Side-chain replacements in a minibinder against a bacterial UVR domain-containing protein

Target, a bacterial UVR domain-containing protein: MIQGVERTLLSIDQQKLKVDQSETYQTIKSFLAQAKEAVTNKDFQQAKNLAQKAHVLSDELSSVVR

Starting binder: SEREAKRILARIVRRADNDDDLLIRLVTEEAVRAPSGELRIAILRAAAAVLSDEVKKEIFRRVERRAPGDTARVARELLEEVERS

Predicted structure:
């Protein structure tokens, strides 16, 4: 899930994002960073929760950015 | 519709950030106040698919208490499913 969200973010052209879309993009990155940190700390339930939030937002962002 | 419910849920997840109490309150309000029963149920199903078990359970308890008819019934069914797992 983390890697899939990262691939989705790479496909999005940040230069074309509106202000609120850019804020969403940064929120996704924040959730991913926190999820990766939770994995490092072996808190896999929290990592899953944070990655799910990132996935929800990335799916919505990719649907509106075209 | 399912697409609209997903957009609503994503907006709430972004707004609530790491505040799960706010997440619970906002999703509950949308699932109770949405203009159609179809949309209310779609919001519940979208939440069931993506949110953590503890967050989902509290949303479904609150919606069951506050929502009319079929929306309350679906919330109860979803709560029972989470509690079985």

Every structure and outcome here is a computed view of the interface, and none is a laboratory measurement.

1. Should I expect S52N/V55I to boost the starting binder's affinity? Prediction: Yes, a boost is likely. In a binder loop, S52 only grazes target N49, while N52 grazes target Q52 as well. On binder helix 4, V55 has no lasting contact, and the larger I55 just reaches target N49. The added reach may help, though neither replacement can be credited alone. This variant becomes the template, the best design so far, on which the next variant is built.

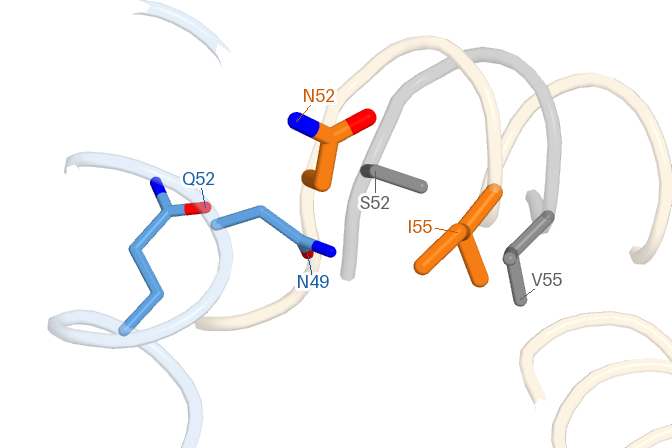
S52N/V55I near target N49 and Q52, with old side chains in gray, new ones in orange and target residues in blue. The close-ups each come from a single predicted structure, whose polar contacts are dashed; the description keeps to bonds found in a majority of the models.

2. If I introduce R7E, does binding go down? Prediction: Yes, it drops sharply. R7, on binder helix 1, rests against target E60, and with E7 the binder has no reliable placement on the target. A positive side chain beside a glutamate has become a negative one, so charge repulsion may add to the loss of a favorable neighbor. The template keeps R7.

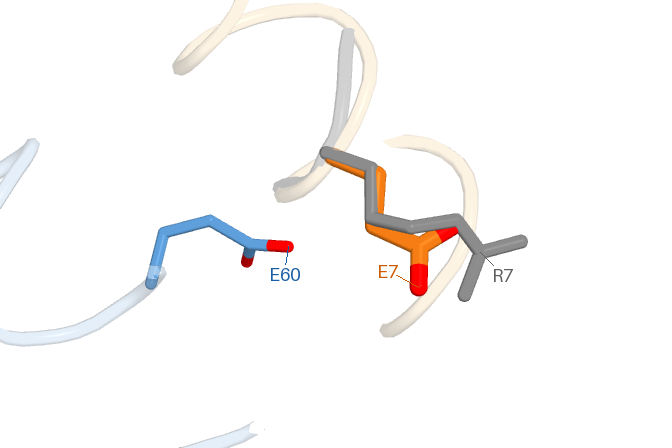
R7E beside target E60, with the variant laid onto the template's pose.

3. Could R14K/D17P cost the binder some of its grip on the target? Prediction: Yes, the grip loosens. On binder helix 1, R14 hydrogen-bonds to target T24 and the backbone of target D20, and lies against target T24, T27 and L57. Binder loop residue D17 makes a backbone hydrogen bond to target K53. The variant's position on the target is uncertain. Proline restricts the backbone and lacks an amide hydrogen, so it could distort the loop, but this pair alone cannot assign the blame. The template is unchanged.

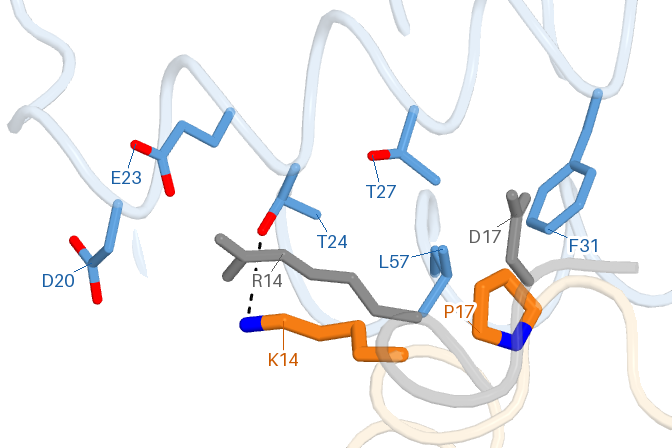
R14K/D17P with target D20, E23, T24, T27, F31 and L57.

4. Would you expect A10L to loosen this binder's hold on the target? Prediction: Yes, it loosens greatly. The methyl group of A10, on binder helix 1, sits against target E60, whereas L10 yields no dependable model of the complex. The helices probably approach too closely here to admit a branched leucine. A10 stays.

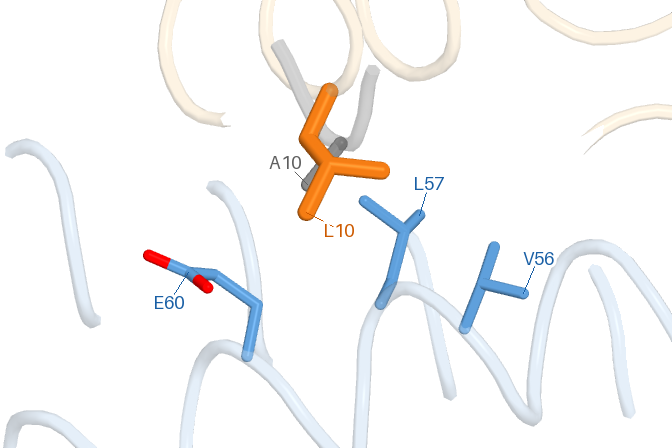
A10L with target V56, L57 and E60.

5. Should I expect R14K alone to boost binding? Prediction: Yes, a large boost is likely. Binder K14 keeps the hydrogen bonds to target T24 and the target D20 backbone, along with the packing against target T24 and L57. It leaves target T27 and settles against target E23, an acidic neighbor that may suit lysine's slim chain and compact positive tip. Since R14K helps alone, D17P is the likely cause of the decline in variant 3. R14K joins the template.

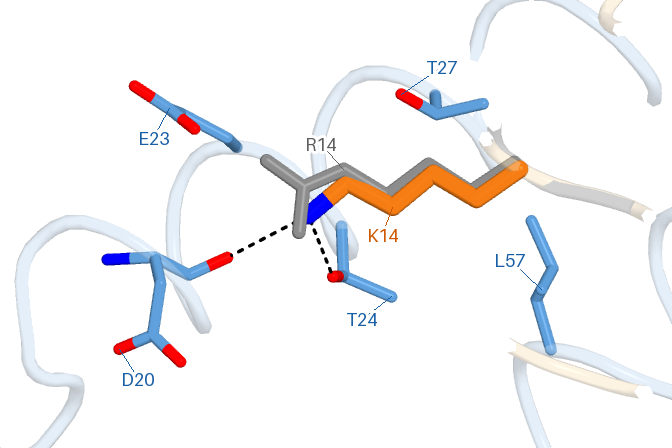
R14K with target D20, E23, T24, T27 and L57.

6. So if I introduce A10K/K14R, does binding go down? Prediction: Yes, it drops steeply. The binder's small A10, next to target E60, becomes a long lysine, and position 14 returns to arginine. No trustworthy arrangement of the chains emerges. Lysine could in principle pair with E60, but may lack the room. The return to R14 is already expected to be costly, so the share due to A10K is unknown. Neither replacement is kept.

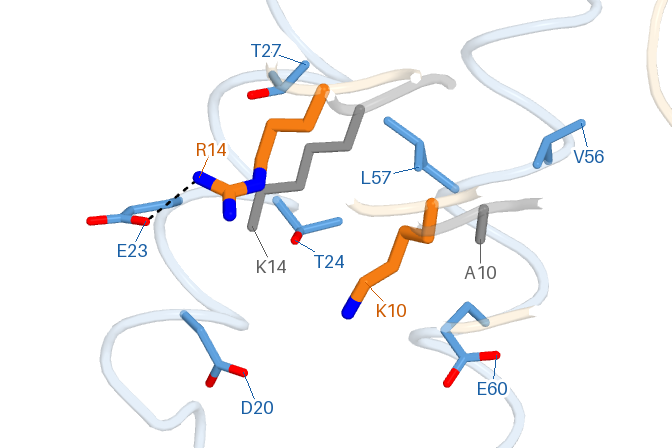
A10K/K14R with target D20, E23, T24, T27, V56, L57 and E60.

7. Could R7A cost the binder some of its grip? Prediction: Yes, the grip loosens a great deal. Alanine removes the long, positive side chain that lies against target E60, and the binder no longer docks convincingly. Because alanine brings no repelling charge, the result suggests that arginine makes a contribution of its own. R7 remains in the template.

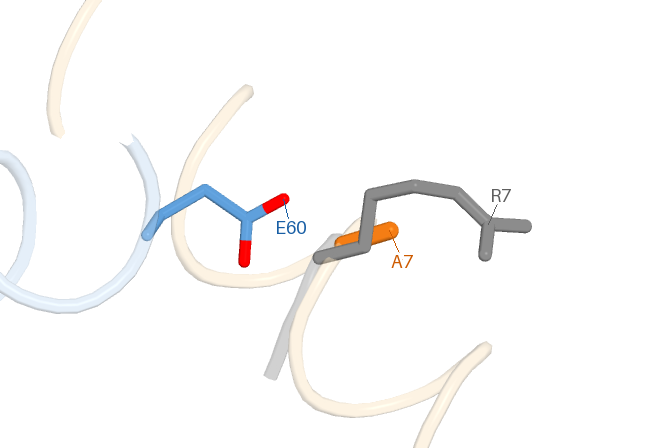
R7A beside target E60, with the variant superimposed on the template's pose.

8. Would you expect L23S to loosen the binder's hold? Prediction: Yes, it loosens severely. L23, on binder helix 2, only brushes target K53, yet the S23 variant cannot be placed with confidence. So light a contact does not explain the loss. Leucine may help hold the binder's own helices together, a job for which small, polar serine is poorly suited. The template keeps L23.

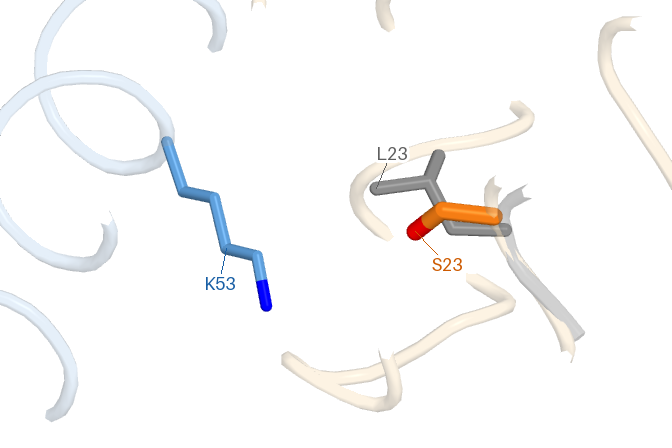
L23S near target K53, with the variant laid onto the template's pose.

9. Should I expect R7L/V50I to boost binding? Prediction: No, expect a large decline. Binder L7 still lies against target E60, and I50, on binder helix 3, meets target V56 as valine does. Nearby, binder N52 loses a backbone hydrogen bond to target Q52. Leucine offers E60 no complementary charge, and the bulkier isoleucine may nudge the neighboring loop away. Either or both could be responsible, and the template stays as it is.

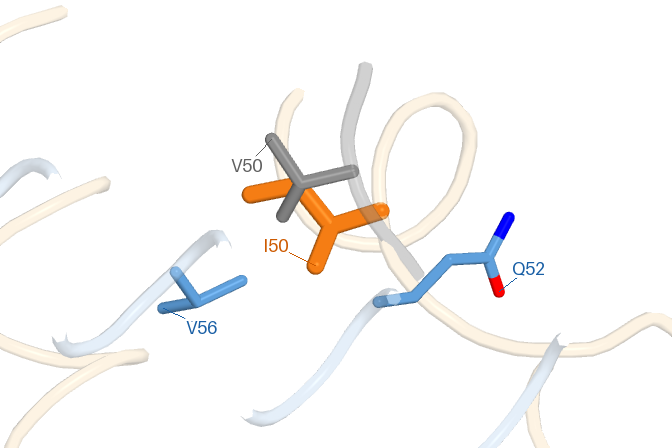
V50I with target Q52 and V56.

10. If I introduce V50G, does binding go down? Prediction: No, it goes up substantially. Binder V50 presses against target V56, whereas G50 only skims target Q52 and V56. Meanwhile L9, on binder helix 1, gains packing against that same valine. Removing a side chain may let helix 1 seat more snugly, which would also fit the decline of the variant carrying the larger I50. V50G is carried into the template.

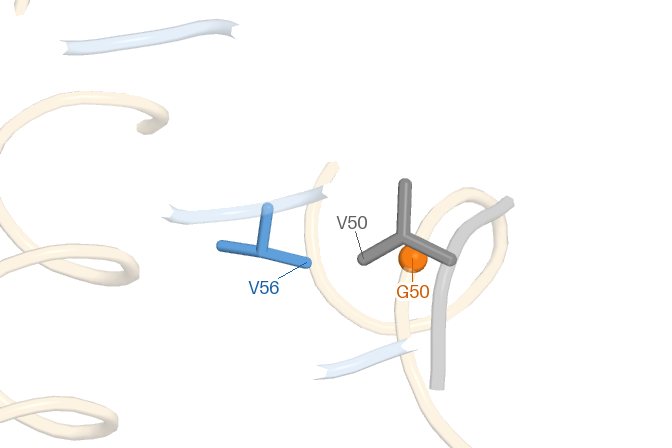
V50G beside target V56.

11. Could A10V/V13Y cost the binder some of its grip? Prediction: Yes, the grip becomes much looser. On binder helix 1, A10 meets target E60 and V13 nestles against target K53 and L57. With both enlarged, the complex has no dependable geometry. Crowding of a closely fitted helix face is a reasonable inference, although the effects of the two replacements cannot be separated. Both are set aside.

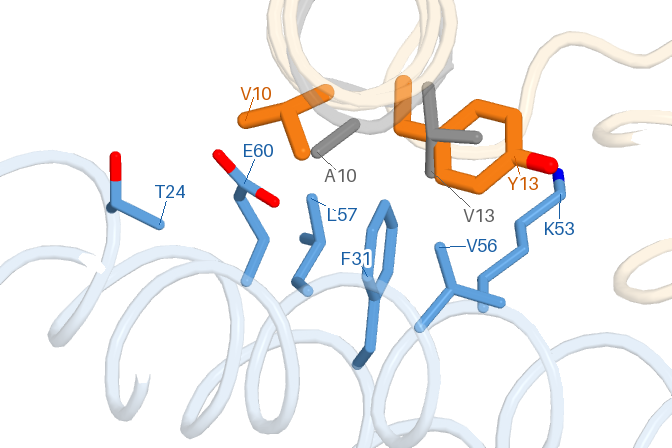
A10V/V13Y with target T24, F31, K53, V56, L57 and E60.

12. Would you expect K14G to loosen the binder's hold? Prediction: Yes, it loosens. In the current template, K14 forms a salt bridge with target E23 in addition to its hydrogen bonds and packing. G14 retains only a faint touch on target L57. The lost contacts probably account for the decline, and glycine's flexibility may also weaken helix 1. K14 stays.

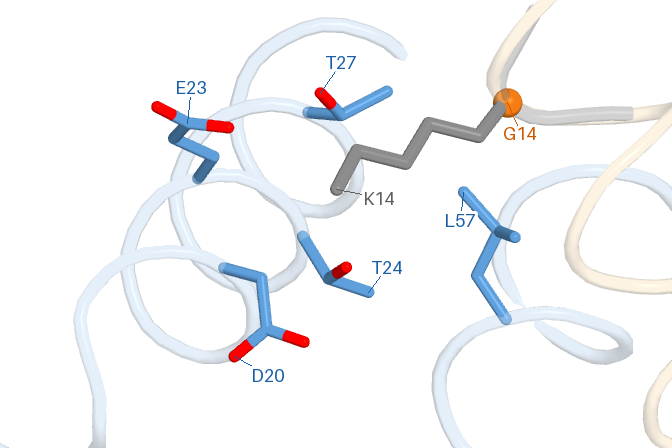
K14G with target D20, E23, T24, T27 and L57.

13. Should I expect K14Y/D20L to boost binding? Prediction: No, expect a steep decline. The binder's own D20, on helix 2, hydrogen-bonds to target N49 and forms a salt bridge with target K53, and a leucine side chain can do neither. Tyrosine at binder position 14 also removes the charge that pairs with target E23. The variant has no reliable bound position, and this pair alone does not show which loss matters more. The template is unchanged.

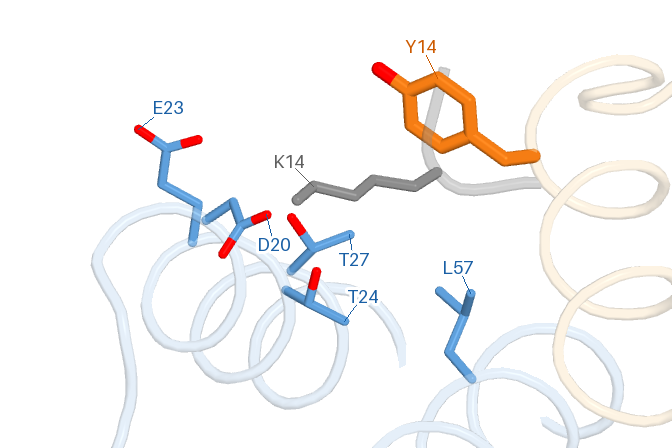
K14Y, from the K14Y/D20L variant, with target D20, E23, T24, T27 and L57.

14. So if I introduce K14Y alone, does binding go down? Prediction: No, it holds about steady. Binder Y14 gives up lysine's salt bridge and hydrogen bonds but lies against target T24 and T27, while binder V13 gains contact with target V56. This packing seems to offset the lost polar contacts. That points to D20L as the likely source of the decline in variant 13. With no clear gain, the template keeps K14.

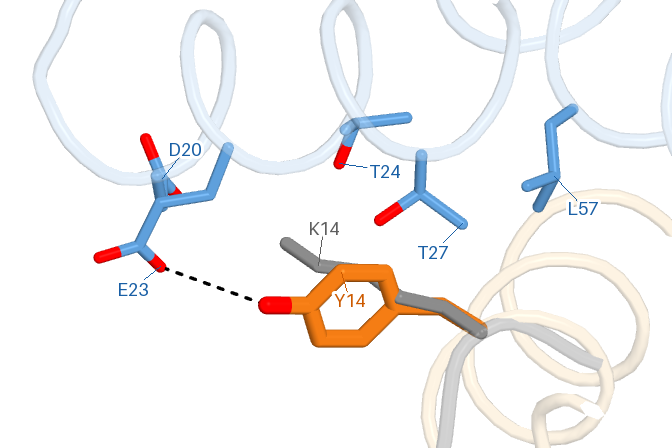
K14Y with target D20, E23, T24, T27 and L57.

15. Could A10M cost the binder some of its grip? Prediction: Yes, the grip loosens sharply. Binder M10 reaches target L57 as well as E60, and binder V13 picks up target F31. However, binder K14 loses its hydrogen bond to the target D20 backbone and its packing against target E23. The extra bulk appears to shift helix 1 out of its preferred seat, consistent with every variant that enlarges position 10. A10 is retained.

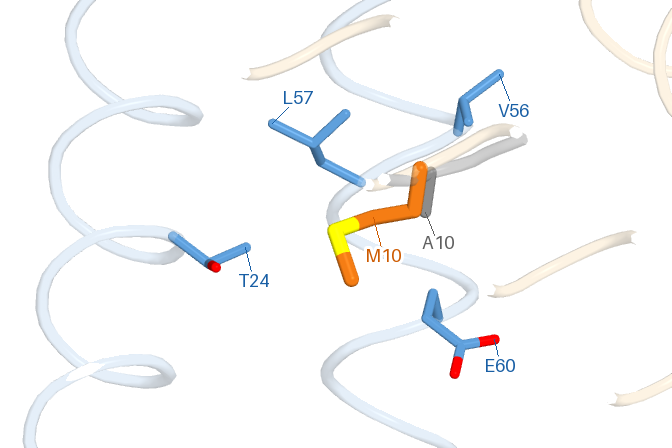
A10M with target T24, V56, L57 and E60.

16. Would you expect K14S/N52S to loosen the binder's hold? Prediction: Yes, it loosens greatly. Binder S14 still meets target L57 but loses lysine's contacts with target D20, E23 and T24. In the binder loop, S52 trades asparagine's packing against target N49 for a backbone hydrogen bond to target Q52. Shortening position 14 probably hurts, as it does with glycine, but neither replacement is isolated here. Neither enters the template.

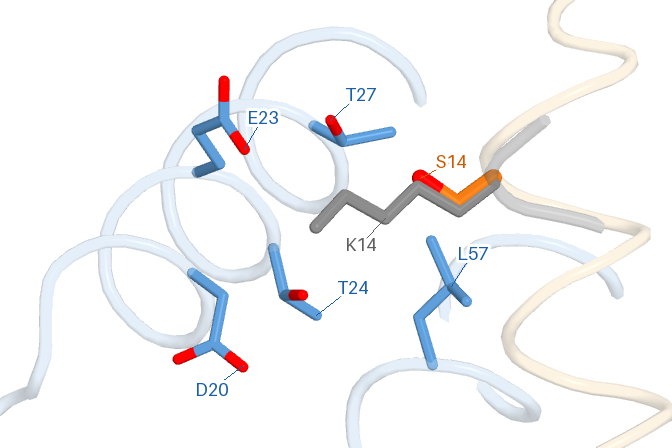
K14S with target D20, E23, T24, T27 and L57.

17. Should I expect R7E to boost binding now that the template carries K14 and G50? Prediction: No, expect a large decline again. Binder R7 still rests against target E60, and E7 once more leaves the docking uncertain. The gains elsewhere apparently cannot make up for placing like charges together at this spot. R7 stays.

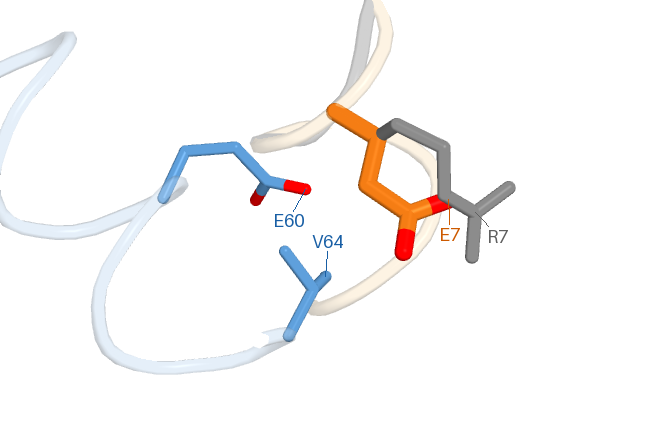
R7E with target E60 and V64, with the variant superimposed on the template's pose.

18. If I introduce N18T, does binding go down? Prediction: No, it holds roughly steady. Binder loop residue N18 hydrogen-bonds to target Q34, whereas T18 makes only glancing contact with target F31, Q34, L50 and K53. Either that hydrogen bond contributes little or the light contacts compensate for it. The template keeps N18.

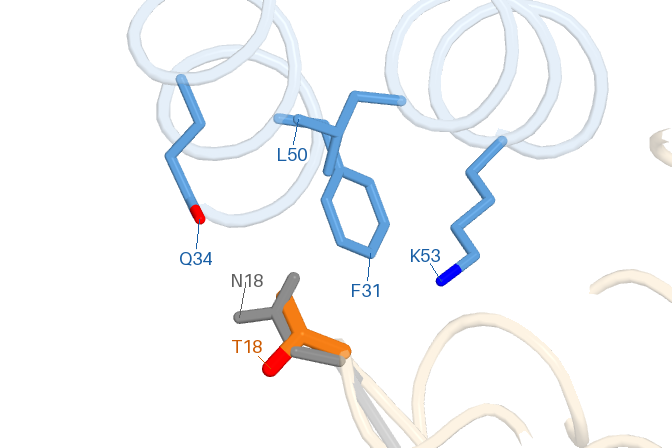
N18T with target F31, Q34, L50 and K53.

The best design overall is variant 10, which carries R14K/V50G/S52N/V55I. It is predicted to bind far better than the starting binder, and its interface is modelled with confidence.

Final binder: SEREAKRILARIVKRADNDDDLLIRLVTEEAVRAPSGELRIAILRAAAAGLNDEIKKEIFRRVERRAPGDTARVARELLEEVERS

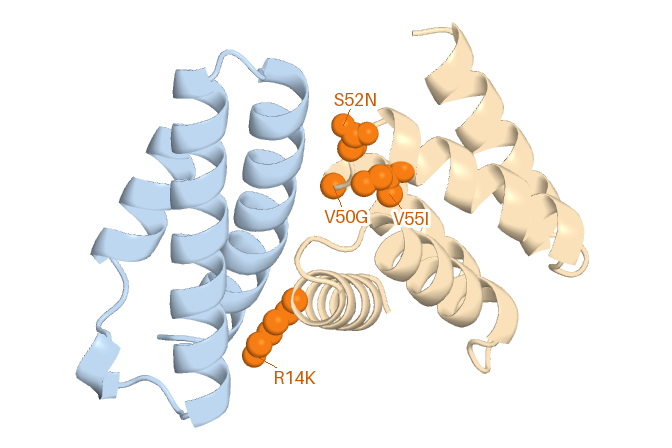
The whole final complex, with the target in pale blue, the binder in pale orange and the side chains that differ from the start as orange spheres.

What the predictions favor against this target is, first, a closely seated binder helix 1. They favor arginine at position 7 and a small alanine at 10, both against target E60, with hydrophobic L9 against target V56 and V13 against target K53 and L57. At binder position 14, lysine reaches target D20, E23, T24 and L57, and tyrosine does about as well, apparently through packing. Arginine and glycine both fare worse than lysine there.

Elsewhere on the binder, the predictions favor an acidic D20 facing target K53 and N49, leucine at 23, and glycine at 50, where leaving room beside target V56 seems to matter more than direct contact. Binder N52 and I55 are favored as a pair near target N49, and position 18 accepts either asparagine or threonine.

The clearest things to avoid in the binder, by these predictions, are glutamate or alanine at 7, bulk at 10 and serine at 23. Proline at 17 and leucine at 20 also look harmful, judging from paired replacements whose partners do no harm alone. R7L, V13Y, K14S and V50I appear only in disfavored pairs, so their individual costs remain uncertain.